Designing a nanobody against a bacterial plasmid stabilization protein

The nanobody covers a patch of this bacterial plasmid stabilization protein where helices lie beside a strand and a short loop. Hydrophobic side chains fill the middle of the patch, and charged ones surround them. All structures and binding outcomes here come from computer prediction, with nothing measured at the bench.

Target sequence: MDKIEKVLKRLSERERDVIKQVLTKLVTGDTKDLHIRKLKGREDIFRVRKGNIRIIYRVEKDSVFVLKIDRRREDTYKF

Starting nanobody: DVQLVESGGGLVQAGGSLRLSCAASGFTTYLFQMYWGRQAPGKGREWVSGIHDFLDSTAYASSVKGRFTISRDNAKNTLYLQMNNLKPEDTALYYCVKPQEFRIFLNSPPPENSYWGQGTQVTVSS

Here is the predicted structure of the unmutated complex.
């Protein structure tokens, strides 16, 4: 099973909706309210965060390729 | 393994309709960008229509817009192309196409390294 497919299937419907909103904004170019950072050492790879969701993606001309989707663990106080 | 099996092609008179199906296995169709492509005799491959259900988006080549409708049945993991008002220039071998990577743009051709099925022949007589 594809790595992105595995993550999407494990997430809640609400978490998938967050990812859909972020990806839709990336597609439409409406990115001004997204927390986007360029990855160190790569001009074409970016990270975007929304809540506890993090998406790593590559931009190549007019295409966006999702490389990784991570979820932070549920809020737990550190010792 | 990704497998794509097209069906529903045939011989039809101009102005007629056909519905193509693509049975997919090895991945979940609604999570990935998918396309219908075609190749007429002696010509290169061209994209026809694309869908990304997860992002609620569809796209059509200008030559088929308004006549063709791409859709999907999630329960059957099957992609469809409803073709109406067929023309002789629609005669081609039609392919189901799945990009290898999780790609989110639909307004450009599928990548060269995409998976292509064996195709189903559509022949439109005048």
């Amino acid at each position: 099973m594809d790595k992105i497919e595995k993550v999407l299937k494990r997430l809640s419907e609400r978490e998938r909706d967050v990812i859909k909103q972020v990806l839709t904004k990336l597609v439409t170019g409406d990115t001004k309210d997204l927390h986007i950072r360029k990855l160190k050492g790569r001009e074409d790879i970016f990270r975007v965060r929304k809540g506890n969701i993090r998406i790593i993606y590559r931009v190549e001309k007019d295409s966006v390729f999702v490389l990784k989707i991570d979820r932070r663990r549920e809020d737990t106080y550190k010792f | 393994d990704v497998q794509l099996v097209e069906s529903g092609g045939g011989l039809v008179q101009a102005g007629g309709s056909l519905r193509l199906s693509c049975a997919a296995s090895g991945f979940t169709t609604y999570l990935f960008q998918m396309y219908w492509g075609r190749q007429a005799p002696g010509k290169g491959r061209e994209w026809v229509s694309g869908i990304h259900d997860f992002l609620d988006s569809t796209a059509y080549a200008s030559s088929v817009k308004g006549r063709f409708t791409i859709s999907r049945d999630n329960a059957k993991n099957t992609l469809y192309l409803q073709m109406n008002n067929l023309k002789p220039e629609d005669t081609a071998l039609y392919y189901c196409v799945k990009p290898q990577e999780f790609r989110i743009f639909l307004n450009s051709p599928p990548p060269e390294n995409s998976y292509w099925g064996q195709g189903t022949q559509v022949t439109v007589s005048s």

Residues are numbered sequentially along each chain, without an antibody numbering scheme. The binder's CDR1 loop lies near target E5 and K9, CDR2 near target K20 and L23, and CDR3 along the target strand from S63 to V66. Every change is in the binder, and each mutant is compared with the parent sequence, the best design up to that point.

What does I104T do in CDR3? It is expected to hurt binding. Binder I104 rests against target L23, V27 and V64, while its backbone hydrogen-bonds with V64. With threonine, the nanobody cannot be placed reliably on the target. A smaller side chain carrying a hydroxyl probably suits this hydrophobic spot poorly.

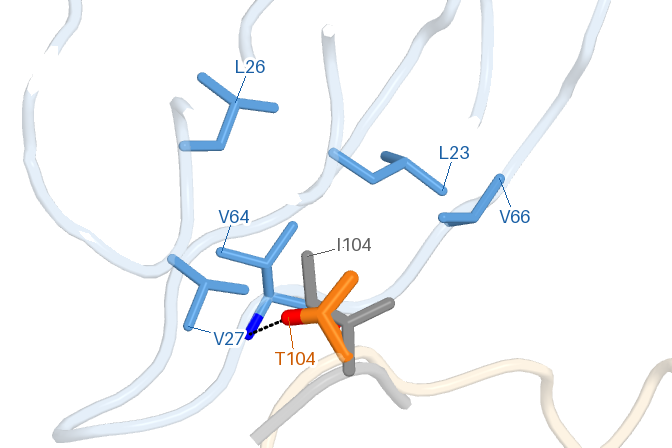
I104T near target L23, V27 and V64, with the old side chain gray, the new one orange and target residues blue. Only one of the repeated predictions is pictured each time, with dashes for its possible hydrogen bonds; the text goes by what most predictions agree on, which may be fewer bonds.

How does F27I fare in CDR1? This change is expected to hurt. Phenylalanine and isoleucine both only graze target E5, although binder L31 loses its contact with target K9. The direct contacts explain little, and an effect on the shape of the loop is one possibility.

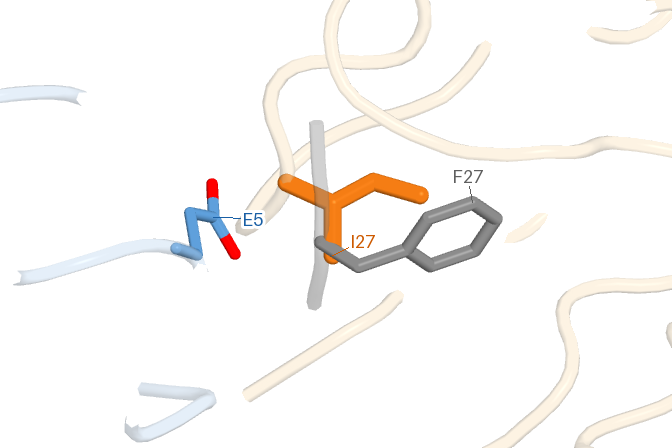
F27I beside target E5.

What comes of F102Y+L106G in CDR3? Together they are expected to hurt. Tyrosine keeps the phenylalanine's contacts with target I4, L8 and V66, including the backbone bond to V66, but loses L23. Glycine forms a backbone hydrogen bond with target D62, where leucine had no stable contact. Meanwhile binder F105 comes away from target V27, D62 and S63. That lost packing may outweigh the new bond, but neither change can be blamed alone.

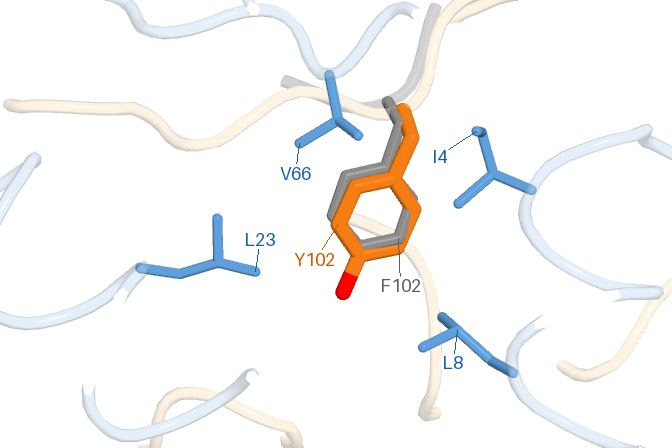
F102Y among target I4, L8, L23 and V66.

And L31V, in CDR1? It is expected to make little difference, and the parent sequence stays. Leucine reaches target E5, L8 and K9, whereas the shorter valine keeps only E5 and adds a backbone hydrogen bond to it. Binder T28 loses its hydrogen bonds to target E5 and K9, while binder Y30 gains packing and a hydrogen bond with target R16. The loop seems to trade one set of contacts for another.

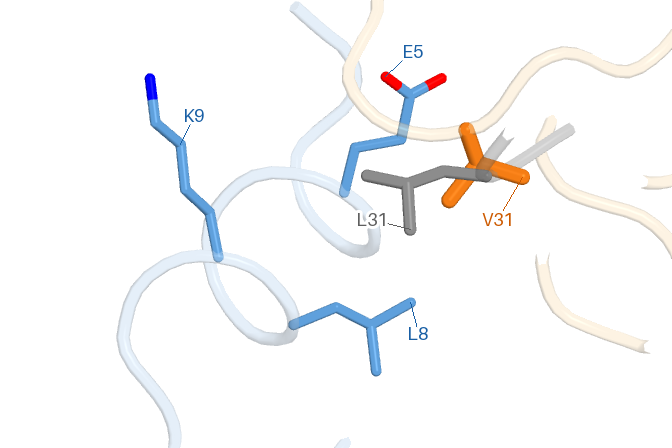
L31V next to target E5, L8 and K9.

What happens with D56P+F102L, in CDR2 and CDR3? The pair is expected to hurt badly, and no trustworthy binding arrangement emerges. Proline cannot make the salt bridge that binder D56 forms with target K20, and it restricts the backbone. Leucine removes the ring lying among target I4, L8, L23 and V66. Either could account for the drop.

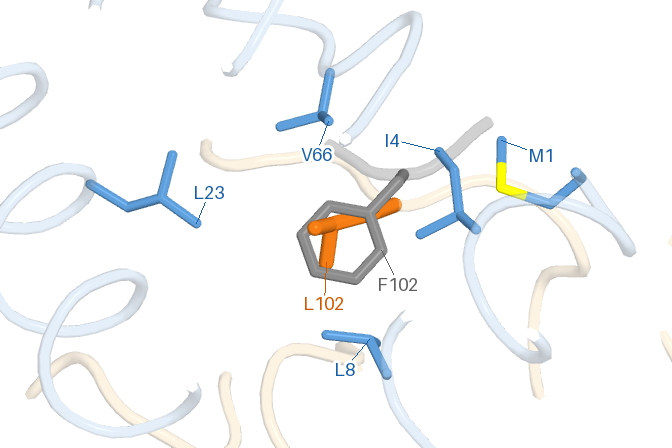
F102L with target I4, L8, L23 and V66.

Where does F54H+F105N lead? This mutant is expected to hurt binding. In CDR2, binder F54 lies against target L8, I19, R16 and K20. In CDR3, F105 covers target V27 and D62 through V64. Both sites become more polar and the complex becomes uncertain, so the new contacts and each change's share are unknown.

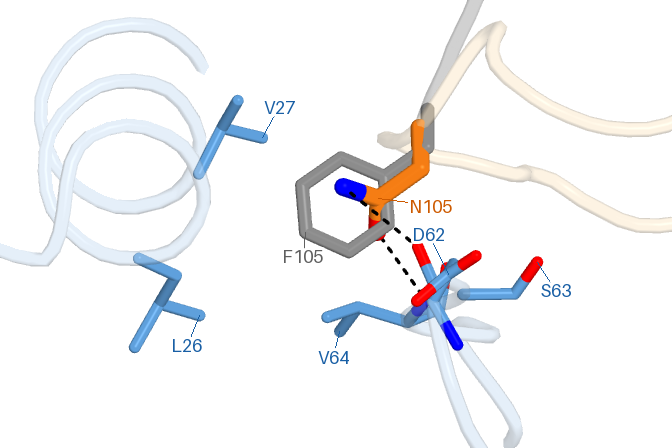
F105N near target V27, D62, S63 and V64.

What about I104M+F105Y? These CDR3 changes are expected to hurt. Flexible methionine replaces the branched isoleucine against target L23, V27 and V64, and the neighboring ring gains a hydroxyl. The prediction settles on no dependable placement, and the pairing prevents a verdict on methionine itself.

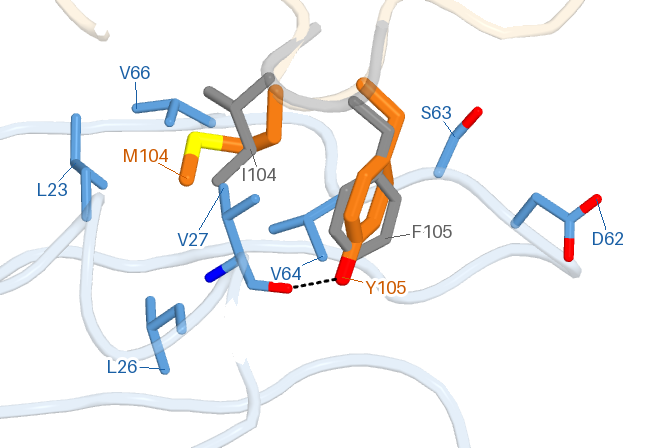
I104M+F105Y with target L23, V27 and D62 through V64.

What is the effect of F105S? Binding is expected to stay about the same, so the change is not kept. Serine gives up the ring's contacts with target V27, D62 and V64, but stays against S63 and hydrogen-bonds to it. Binder L106 now reaches target V27, while binder L31, L55 and I104 each lose some packing. The new contacts apparently offset the losses, suggesting that this position can do without a ring.

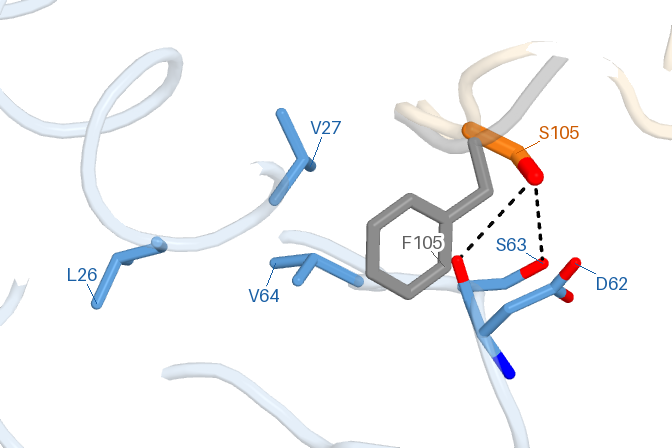
F105S beside target V27, D62, S63 and V64.

How does F27Y+F105N compare? It is expected neither to help nor to hurt appreciably, and the parent sequence stands. Tyrosine only brushes target M1, D2 and E5. Asparagine trades most of the ring's packing for hydrogen bonds to the backbone of target D62 and V64. Binder K98 gains a salt bridge with target E5, while binder T28 loses its hydrogen bonds. Asparagine is tolerated here, which casts some suspicion on F54H in the earlier pair.

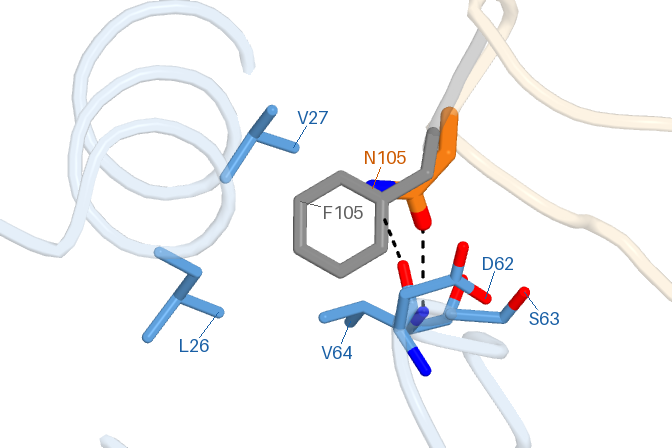
F105N alongside target V27 and D62 through V64.

What does I104G bring? Glycine here is expected to hurt. No side chain remains to meet target L23, V27 and V64, and the nanobody's position becomes unclear. As with threonine, lost hydrophobic packing is the likely cause, and extra backbone flexibility may add to it.

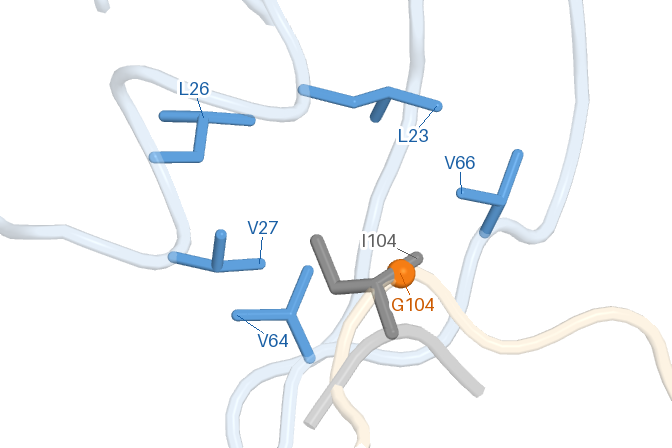
I104G facing target L23, V27 and V64.

How does CDR3 respond to E101I+I104W? The combination is expected to hurt severely, with no credible complex to inspect. Isoleucine removes the salt bridge from binder E101 to target R58. Tryptophan may be too bulky for the space by target L23, V27 and V64, though its effect cannot be separated from the lost charge.

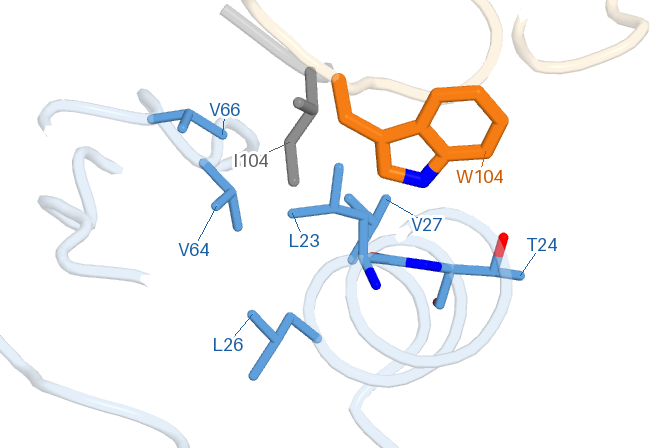
I104W near target L23, V27 and V64.

What does F105Y do by itself? The added hydroxyl is expected to hurt. Tyrosine keeps only target S63 among the phenylalanine's partners, and CDR1 loses contacts with target E5 and K9. Unlike serine or asparagine, it makes no hydrogen bond to offset the lost packing, which may explain the difference. This change could also account for the result of I104M+F105Y.

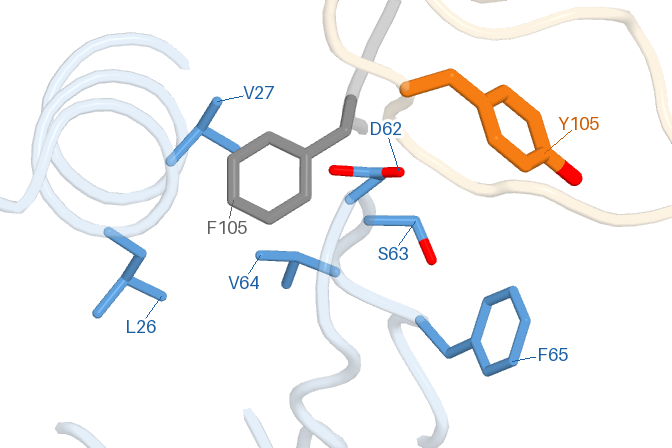
F105Y with target V27 and D62 through F65.

What follows from F54H+F105V? This pairing is expected to hurt a great deal, and the binding geometry is left unresolved. Histidine is more polar than phenylalanine and may be a poor partner for target L8 and I19, or for the positive R16 and K20. Both mutants containing it fare worse, but neither isolates it, and valine at binder position 105 may contribute.

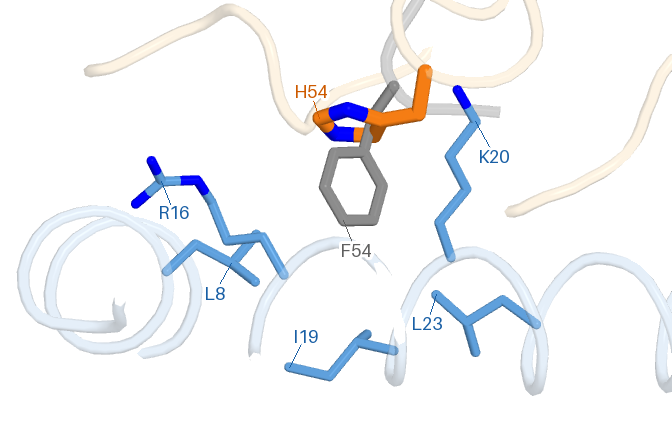
F54H, laid onto the earlier design's pose, with target L8, R16, I19 and K20.

What is the result of F102Y+R103I? These CDR3 changes are expected to help, and the mutant becomes the parent sequence. Tyrosine again holds target I4, L8 and V66 while releasing L23. Isoleucine loses the arginine's hydrogen bond to target S63 but still lies against S63 and F65. Binder E101 loses its salt bridge with target R58, and binder L31 its contact with target E5, so the contacts alone do not explain the gain. Isoleucine may help because it favors strand conformations and offers F65 a hydrophobic neighbor, but it is never tested alone.

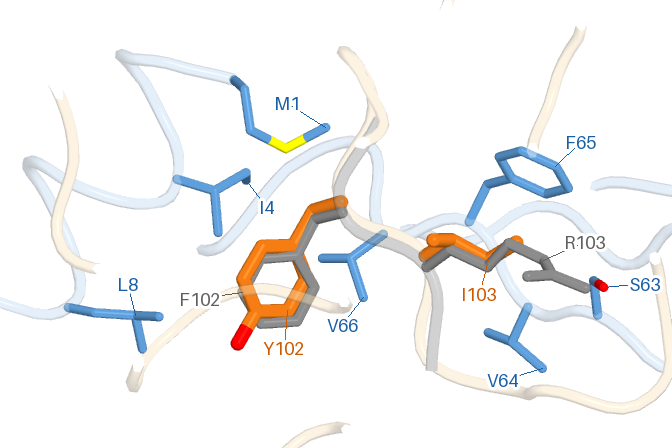
F102Y+R103I with target I4, L8, S63, F65 and V66.

What does F105S do in this parent sequence? Now it is expected to help, and it is carried forward. The phenylalanine here touches only target V27 and S63, and serine replaces that packing with a hydrogen bond to S63. With less packing to surrender than before, the exchange may be more favorable. A change's value can depend on its neighbors.

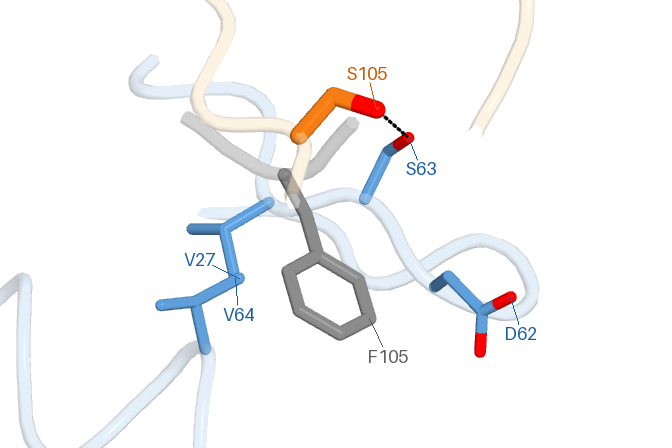
F105S near target V27 and S63.

How does F27N+Y102I turn out? It is expected to hurt considerably. Asparagine just skims target M1 instead of E5. Isoleucine keeps target I4 and V66 and the backbone bond, but no longer reaches L8, perhaps because it is shorter than the ring. Binder T28 also loses hydrogen bonds to target E5 and K9, and binder F32 leaves target D2. Either change could be loosening the hold on this helix.

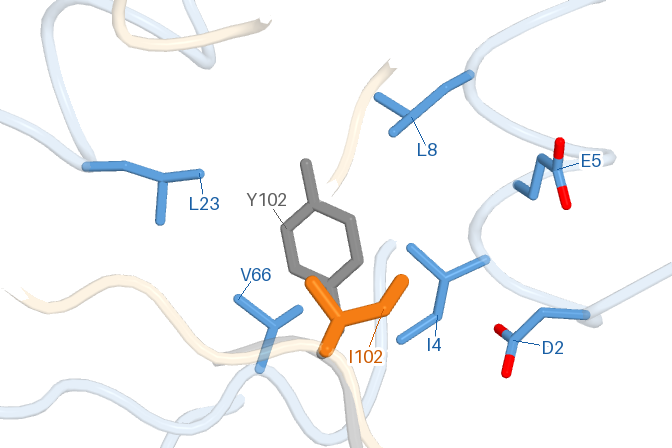
Y102I among target I4, L8 and V66.

What about S57R+L106G, in CDR2 and CDR3? The two are expected to help, and both enter the parent sequence. Arginine reaches target V27, whereas serine had no lasting contact. Glycine gives up the leucine's contact with V27 and forms a backbone hydrogen bond with target D62. The backbone of binder N107 also bonds to D62, while binder S105 loses its bond to target S63. L106G earlier belonged to a mutant that fared worse, but here arginine may keep V27 covered while the loop settles against D62. Their separate contributions are unknown.

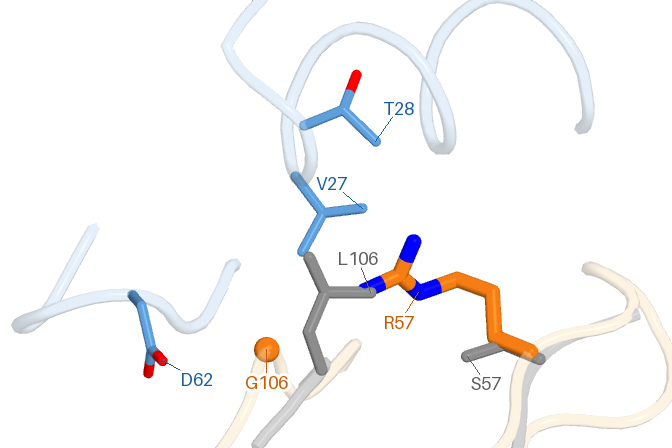
S57R+L106G with target V27, T28 and D62.

What happens with Y102D+I104L? This CDR3 pair is expected to hurt sharply. Aspartate loses the ring's packing against target I4, L8 and V66 and puts a negative charge near target D2. Leucine keeps the isoleucine's contacts and adds V66. The salt bridge from binder E101 to target R58 returns, but binder G106 loses its bond to target D62, and CDR1 lets go of target K9. Aspartate looks the likelier cause, through repulsion and lost packing, though it is not isolated.

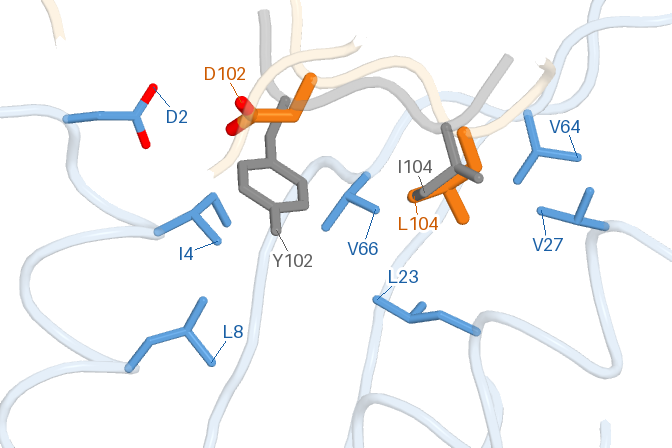
Y102D+I104L with target D2, I4, L8, L23, V27 and V66.

How does L55V+E101Y perform? It is expected to hurt, so the parent sequence remains. In CDR2, valine still meets target L23 but no longer reaches K20. In CDR3, tyrosine lies against target F65 just as glutamate does, and binder F54 picks up target I19. The shorter reach or the lost negative charge may be responsible, but the contacts do not settle it.

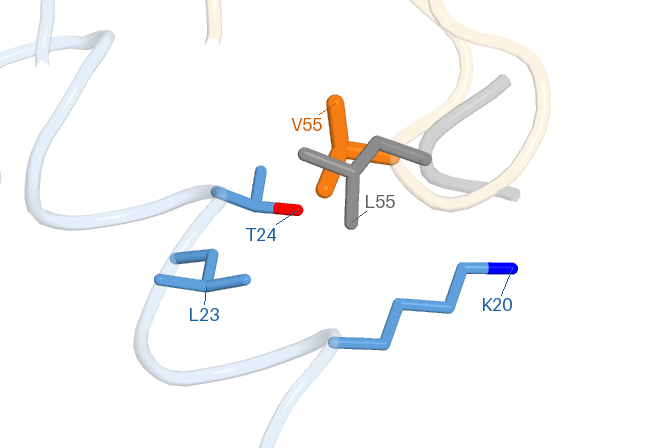
L55V beside target K20, L23 and T24.

The best design overall carries S57R+F102Y+R103I+F105S+L106G. It has a confidently modelled interface and is predicted to bind far better than the starting nanobody.

Final nanobody: DVQLVESGGGLVQAGGSLRLSCAASGFTTYLFQMYWGRQAPGKGREWVSGIHDFLDRTAYASSVKGRFTISRDNAKNTLYLQMNNLKPEDTALYYCVKPQEYIISGNSPPPENSYWGQGTQVTVSS

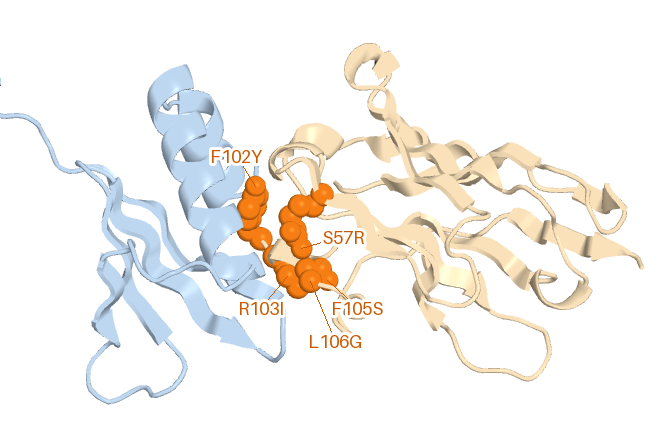
The final complex, with the target pale blue, the binder pale orange and side chains that differ from the start as orange spheres.

So what does this target want from a binder? The predictions favor a CDR3 that hydrogen-bonds through its backbone to target V64 and V66, with hydrophobic side chains alongside. They favor an aromatic ring at binder position 102 against target I4, L8 and V66, and isoleucine at 104 against target L23, V27 and V64. Isoleucine at 103, next to target F65, does well in combination with Y102. Further along, small residues are favored in the right context: serine at 105, and glycine at 106 bonding to target D62, accompanied by arginine at 57 on target V27.

On the helices, the favored design keeps binder F54 and L55 against target R16, K20 and L23, and binder T28, L31 and F32 around target D2, E5, L8 and K9. The predictions argue against threonine or glycine at 104, tyrosine at 105 and isoleucine at 27. Less certainly, since these appear only in pairs, they also discourage losing the ring at 102, placing a negative charge there near target D2, and putting histidine at 54.